Swapping side chains on a nanobody against ribosomal protein bS6

The target is the bacterial small ribosomal subunit protein bS6: MERKYEGCFLLKTELTDEENEQEISFIEGQISNNGGKIVNNEIWGKKYLAYPIKKKTEAFYYFVYFTALPDSLALITEGLRRRENILRYLFLQRKRFPDLEKKEQV

The starting nanobody, numbered sequentially along the chain: EVQLQASGGGLVQAGGSLRLSCAASRSVSKLYASGWYRQAPGKQRELVASINRFGNTNYPDSVKGRFAISRDNAENTVYLQMNSLKPEDTAVYYCNTISLSGREFWGQGTQVTVSS

Every structure and binding outcome here is a computed prediction, not a measurement.

1. The binder's Phe54, in CDR2, rests on the target's strand residues Ile38, Val39, Asn40 and Asn41. Does Phe54→Met make it bind better? No, predicted binding is worse, and the parent stays. No reliable pose emerges, but a flexible chain may cover this patch less well than a flat ring.

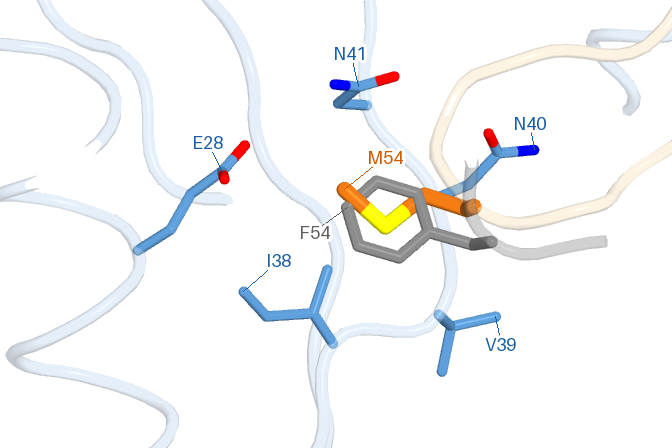
Phe54→Met by the target's Ile38 to Asn41, with the old side chain gray, the new one orange and target residues blue. In every panel, a dashed line is a polar contact in that particular model; the text follows the consensus of the predictions, so the two can differ.

2. Asn58, in CDR2, lies against the target's Glu101 and hydrogen-bonds to its backbone. Is binding gained or reduced with Asn58→Lys? Gained, by prediction, and this variant becomes the parent. Lysine keeps the packing without the hydrogen bond, while the binder's Lys64 forms a salt bridge to Glu101. Positive charge probably suits this acidic spot.

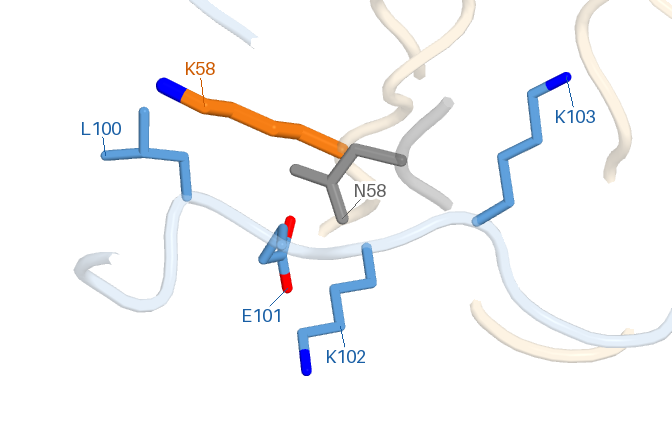
Asn58→Lys near the target's Leu100 to Lys103.

3. Tyr32, in CDR1, covers the target's Asn41, Glu42 and Ile43, with a hydrogen bond to Ile43's backbone. Which direction does binding move with Tyr32→Asn? Predicted binding stays about flat, so the parent is kept. Asparagine still touches Ile43 and hydrogen-bonds to Asn41, perhaps making up for the missing ring.

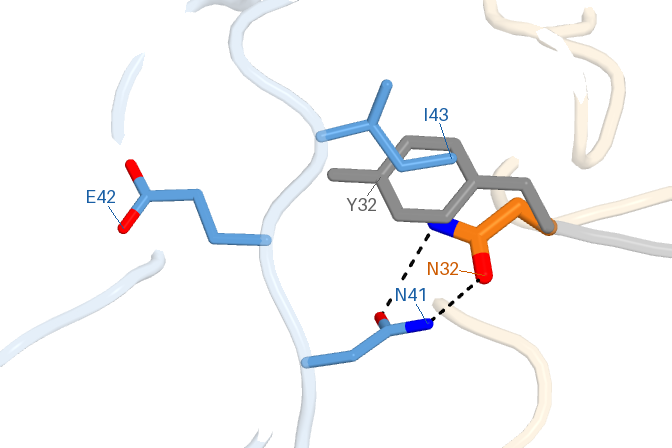
Tyr32→Asn beside the target's Asn41, Glu42 and Ile43.

4. Ser101, in CDR3, nestles against the target's helix at Asp17, Asn20 and Glu21, hydrogen-bonding to Glu21. Would Ser101→Asp count as affinity-maturing? No, it sharply erodes predicted affinity and is dropped. The variant has no dependable pose, plausibly because the new carboxylate is repelled by the two acidic target residues.

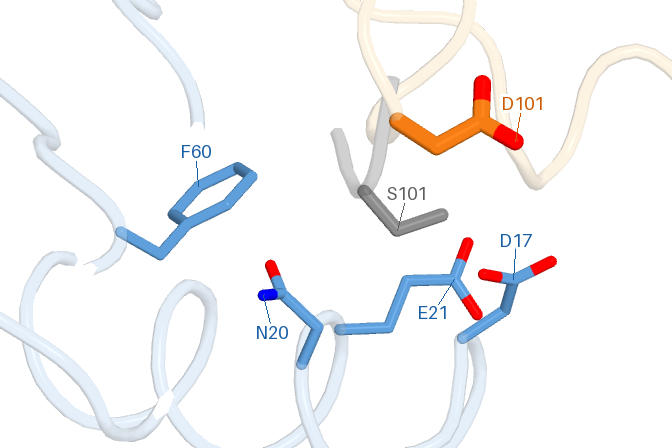
Ser101→Asp with the target's Asp17, Asn20 and Glu21.

5. The parent's Tyr32 still spans the target's Asn41 to Ile43. Is the Tyr32→Arg variant a weaker or stronger partner? Much weaker, the prediction says, and it is discarded. With no trustworthy pose, the cause is uncertain. Since neutral asparagine is tolerated, arginine's length or charge may be the trouble, despite the target's nearby Glu42.

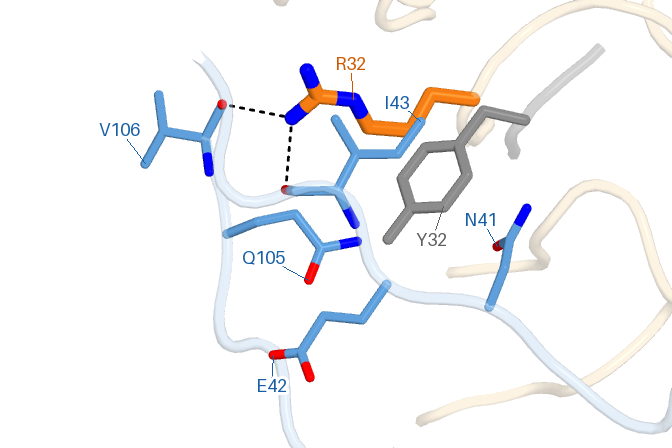
Tyr32→Arg with the target's Asn41 to Ile43, Gln105 and Val106.

6. Phe54 lies across the target's Ile38 to Asn41, and the binder's Leu100, in CDR3, leans on the target's Ile24. Is Phe54→Leu with Leu100→Ser expected to enhance or reduce affinity? To reduce it greatly, so neither is kept. The pose shifts, Leu54 misses Val39, and Ser100 meets Glu21 instead of Ile24. Both swaps shed hydrophobic surface, and either could be responsible.

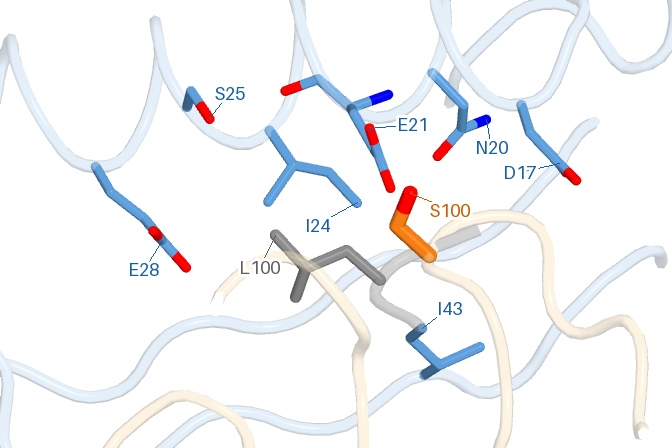
Leu100→Ser near the target's Glu21 and Ile24.

7. Tyr32 contacts the target's Asn41 to Ile43, while Arg103, in CDR3, only grazes the target's Asp17. Does Tyr32→Asn with Arg103→Asp improve binding? No, the pair is predicted to bind worse and is set aside. Asn32 again hydrogen-bonds to Asn41, but Asp103 sits close to Asp17 and the pose moves. Because Tyr32→Asn alone changes little, repulsion between the aspartates is the likelier cause.

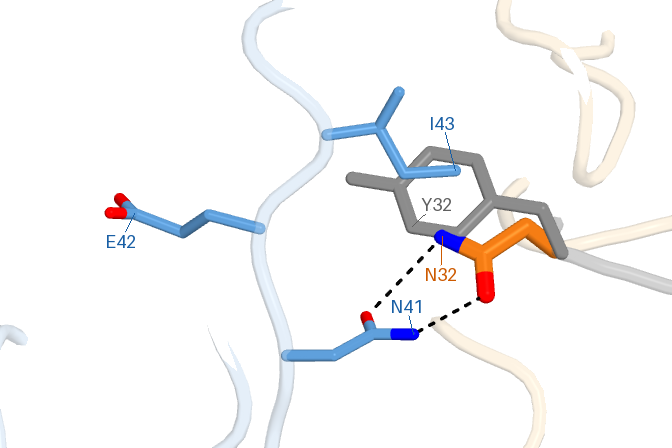
Tyr32→Asn, one of the paired swaps, by the target's Asn41 to Ile43.

8. Ser101 touches the target's Asp17 and Asn20 and hydrogen-bonds to Glu21. Is binding gained or reduced with Ser101→Gln? Reduced, in the model, and serine stays. Glutamine hydrogen-bonds to Asn20, but the binder shifts, losing the Tyr32 bond to the target's Ile43 and the Lys64 bridge to its Glu101. Even an uncharged side chain may be too long here.

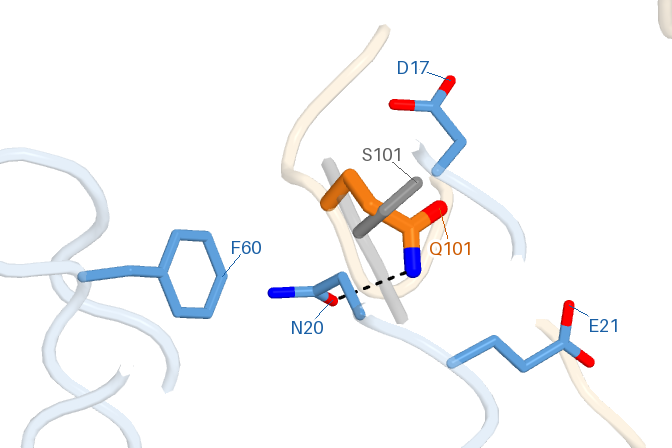
Ser101→Gln with the target's Asp17, Asn20 and Glu21.

9. In CDR2, Phe54 covers the target's Ile38 to Asn41, and Thr57 just brushes its Glu101. Which way does binding move with Phe54→Leu plus Thr57→Arg? Steeply downward, as predicted, leaving the parent in place. No credible pose is found. Losing the ring is a suspect, though this variant cannot separate the swaps.

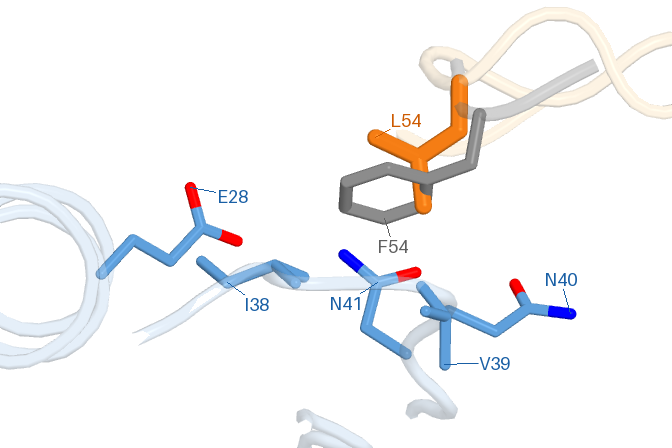
Phe54→Leu beside the target's Glu28 and Ile38 to Asn41.

10. Gly102, in CDR3, scarcely reaches the target's Ile43. Would Gly102→Leu count as affinity-maturing? Yes, predicted affinity rises, making this the new parent. Leucine packs against Ile43, the binder's Leu100 also gains contact with Ile43 and Glu21, and Ser101 hydrogen-bonds to the target's Asn20. The added side chain likely fills a gap over a hydrophobic residue.

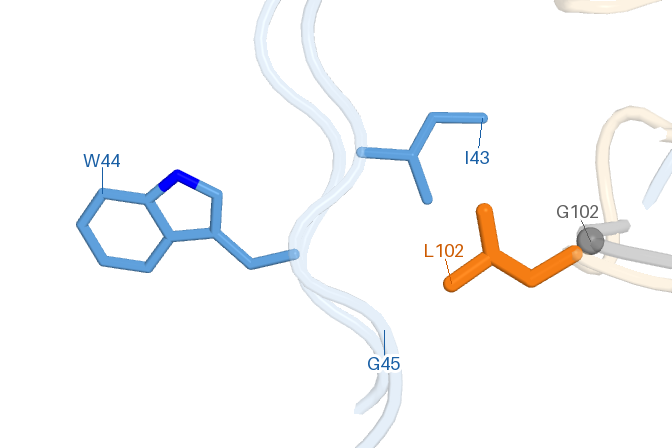
Gly102→Leu by the target's Ile43, Trp44 and Gly45.

11. In this parent, Phe54 still spans the target's Ile38 to Asn41. Is the variant with Phe54→Leu alone a weaker or stronger partner? Far weaker, it is predicted, so phenylalanine remains. Leucine reaches only Ile38 and Asn40, and the binder's Tyr32 loses touch with the target's Glu42. Together with the methionine result, this suggests that the patch needs a broad ring as well as hydrophobicity.

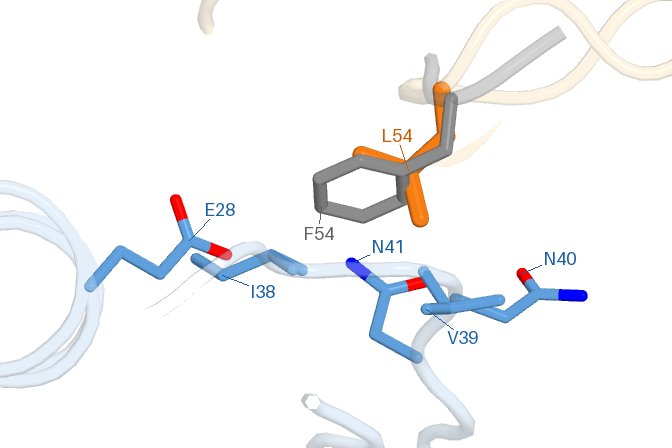
Phe54→Leu with the target's Ile38, Val39, Asn40 and Asn41.

12. Leu31, in CDR1, has no lasting contact with the target. Is Leu31→Phe expected to enhance or reduce affinity? Neither, and the parent stands. Phenylalanine finds no steady partner either, which probably explains why the extra bulk matters so little.

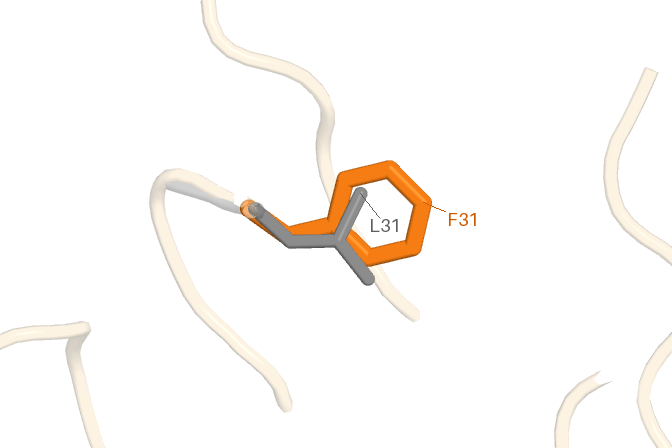
Leu31→Phe, with no target residue close enough to draw.

13. Thr57, in CDR2, now skims the target's Lys102. Does Thr57→Tyr make the nanobody bind better? No, predicted binding stays about the same, and the swap is not kept. Tyrosine only brushes the target's Glu101 and Lys102, apparently too lightly to add useful packing.

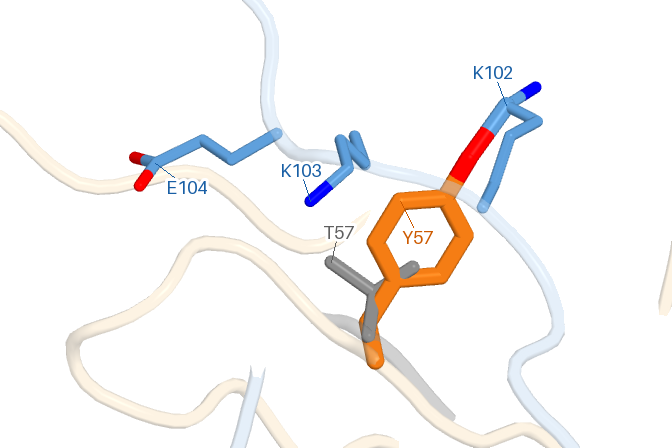
Thr57→Tyr near the target's Lys102, Lys103 and Glu104.

14. Ser34, in CDR1, makes no consistent target contact. Is binding gained or reduced with Ser34→Thr? Neither; the prediction is essentially unchanged, as is the parent. Threonine also stays off the target, so its added methyl group seems to have nothing to offer the interface.

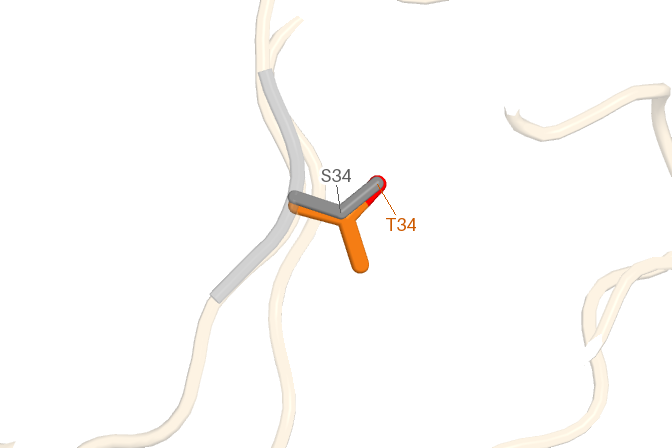
Ser34→Thr, with no target residue near enough to show.

15. Ser101 touches the target's Asp17 and hydrogen-bonds to Asn20, while Arg103 now forms a salt bridge with Asp17. Which direction does binding move with Ser101→Arg plus Arg103→Thr? Downward, by prediction, and both are dropped. Arg101 lies against Asp17 and Asn20 and bonds to the target's Leu15 backbone, but Thr103 holds no steady contact. The lost salt bridge, the bulk at 101, or both may be to blame.

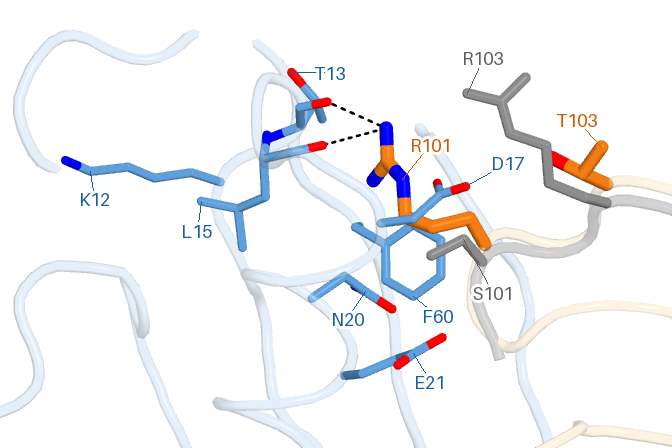
Ser101→Arg and Arg103→Thr near the target's Leu15, Asp17 and Asn20.

16. Val28, in CDR1, has no steady target contact, and Asn52, in CDR2, hydrogen-bonds to the target's Asn40. Would Val28→Ile with Asn52→Arg count as affinity-maturing? Yes, predicted affinity improves, and both enter the parent. Ile28 stays off the target, while Arg52 hydrogen-bonds to the backbone of its Asn41. The binder's Phe54 gains contact with the target's Glu28, though Asn56 loses its bond to Val39's backbone. Arg52 seems the likelier contributor, but neither swap is tested alone.

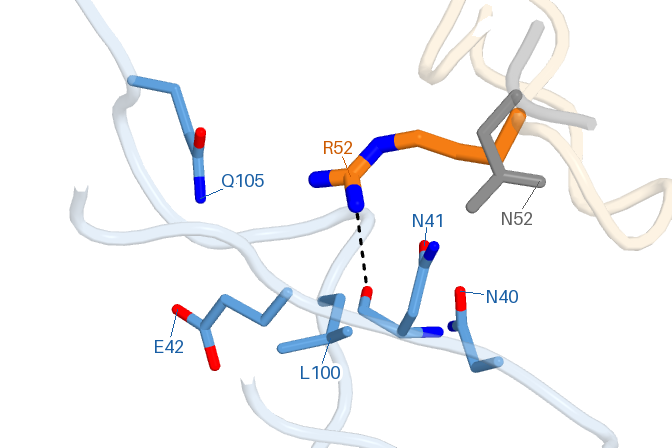
Asn52→Arg beside the target's Asn40, Asn41 and Glu42.

17. Arg53, in CDR2, forms a salt bridge with Glu28 on the target's helix. Is the Arg53→Trp variant a weaker or stronger partner? Weaker, according to the prediction, so arginine stays. Tryptophan makes no stable contact, and the binder's Lys58 comes away from the target's Glu101. Giving up a charge pair with no packing in return probably explains the loss.

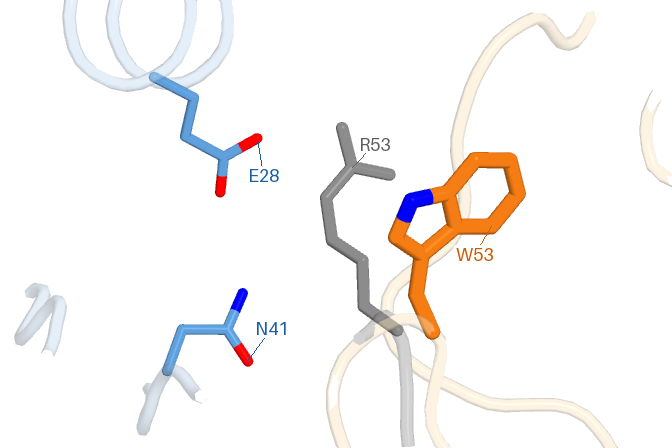
Arg53→Trp with the target's Glu28 and Asn41.

The best design overall is variant 16, carrying Val28→Ile, Asn52→Arg, Asn58→Lys and Gly102→Leu. It is predicted to bind far better than the starting nanobody, with a confidently modelled interface.

Its sequence: EVQLQASGGGLVQAGGSLRLSCAASRSISKLYASGWYRQAPGKQRELVASIRRFGNTKYPDSVKGRFAISRDNAENTVYLQMNSLKPEDTAVYYCNTISLSLREFWGQGTQVTVSS

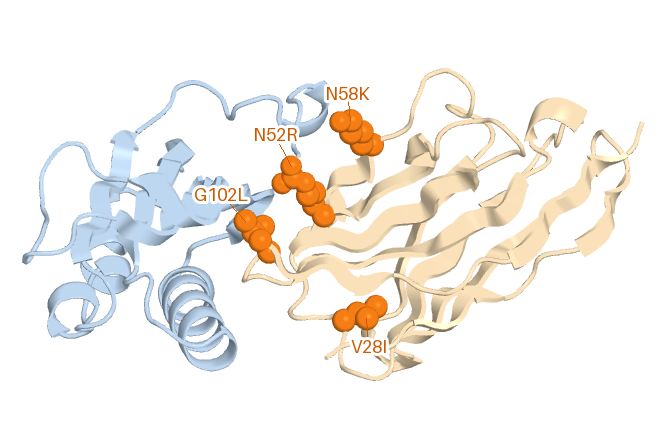
The final complex, with the target pale blue, the binder pale orange and side chains that differ from the start as orange spheres.

So what does bS6 want? Along its strand, the predictions favor an aromatic ring at binder position 54 over the target's Ile38 to Asn41, and leucine at 102 against the target's Ile43. The binder's Arg52 and Asn56 add hydrogen bonds to this strand, and position 32 accepts neutral tyrosine or asparagine. On the target's helix, the favored design keeps a hydrophobic leucine at binder position 100 against Ile24 and a small serine at 101.

Facing the target's acidic residues, the predictions favor positive charge in particular places: Arg53 at Glu28, Lys58 at Glu101 and Arg103 at Asp17. They disfavor acids near the target's Asp17 and Glu21, longer side chains at binder position 101, arginine at 32, and leucine or methionine at 54. The single swaps at 31, 34 and 57, which touch the target lightly or not at all, make little predicted difference.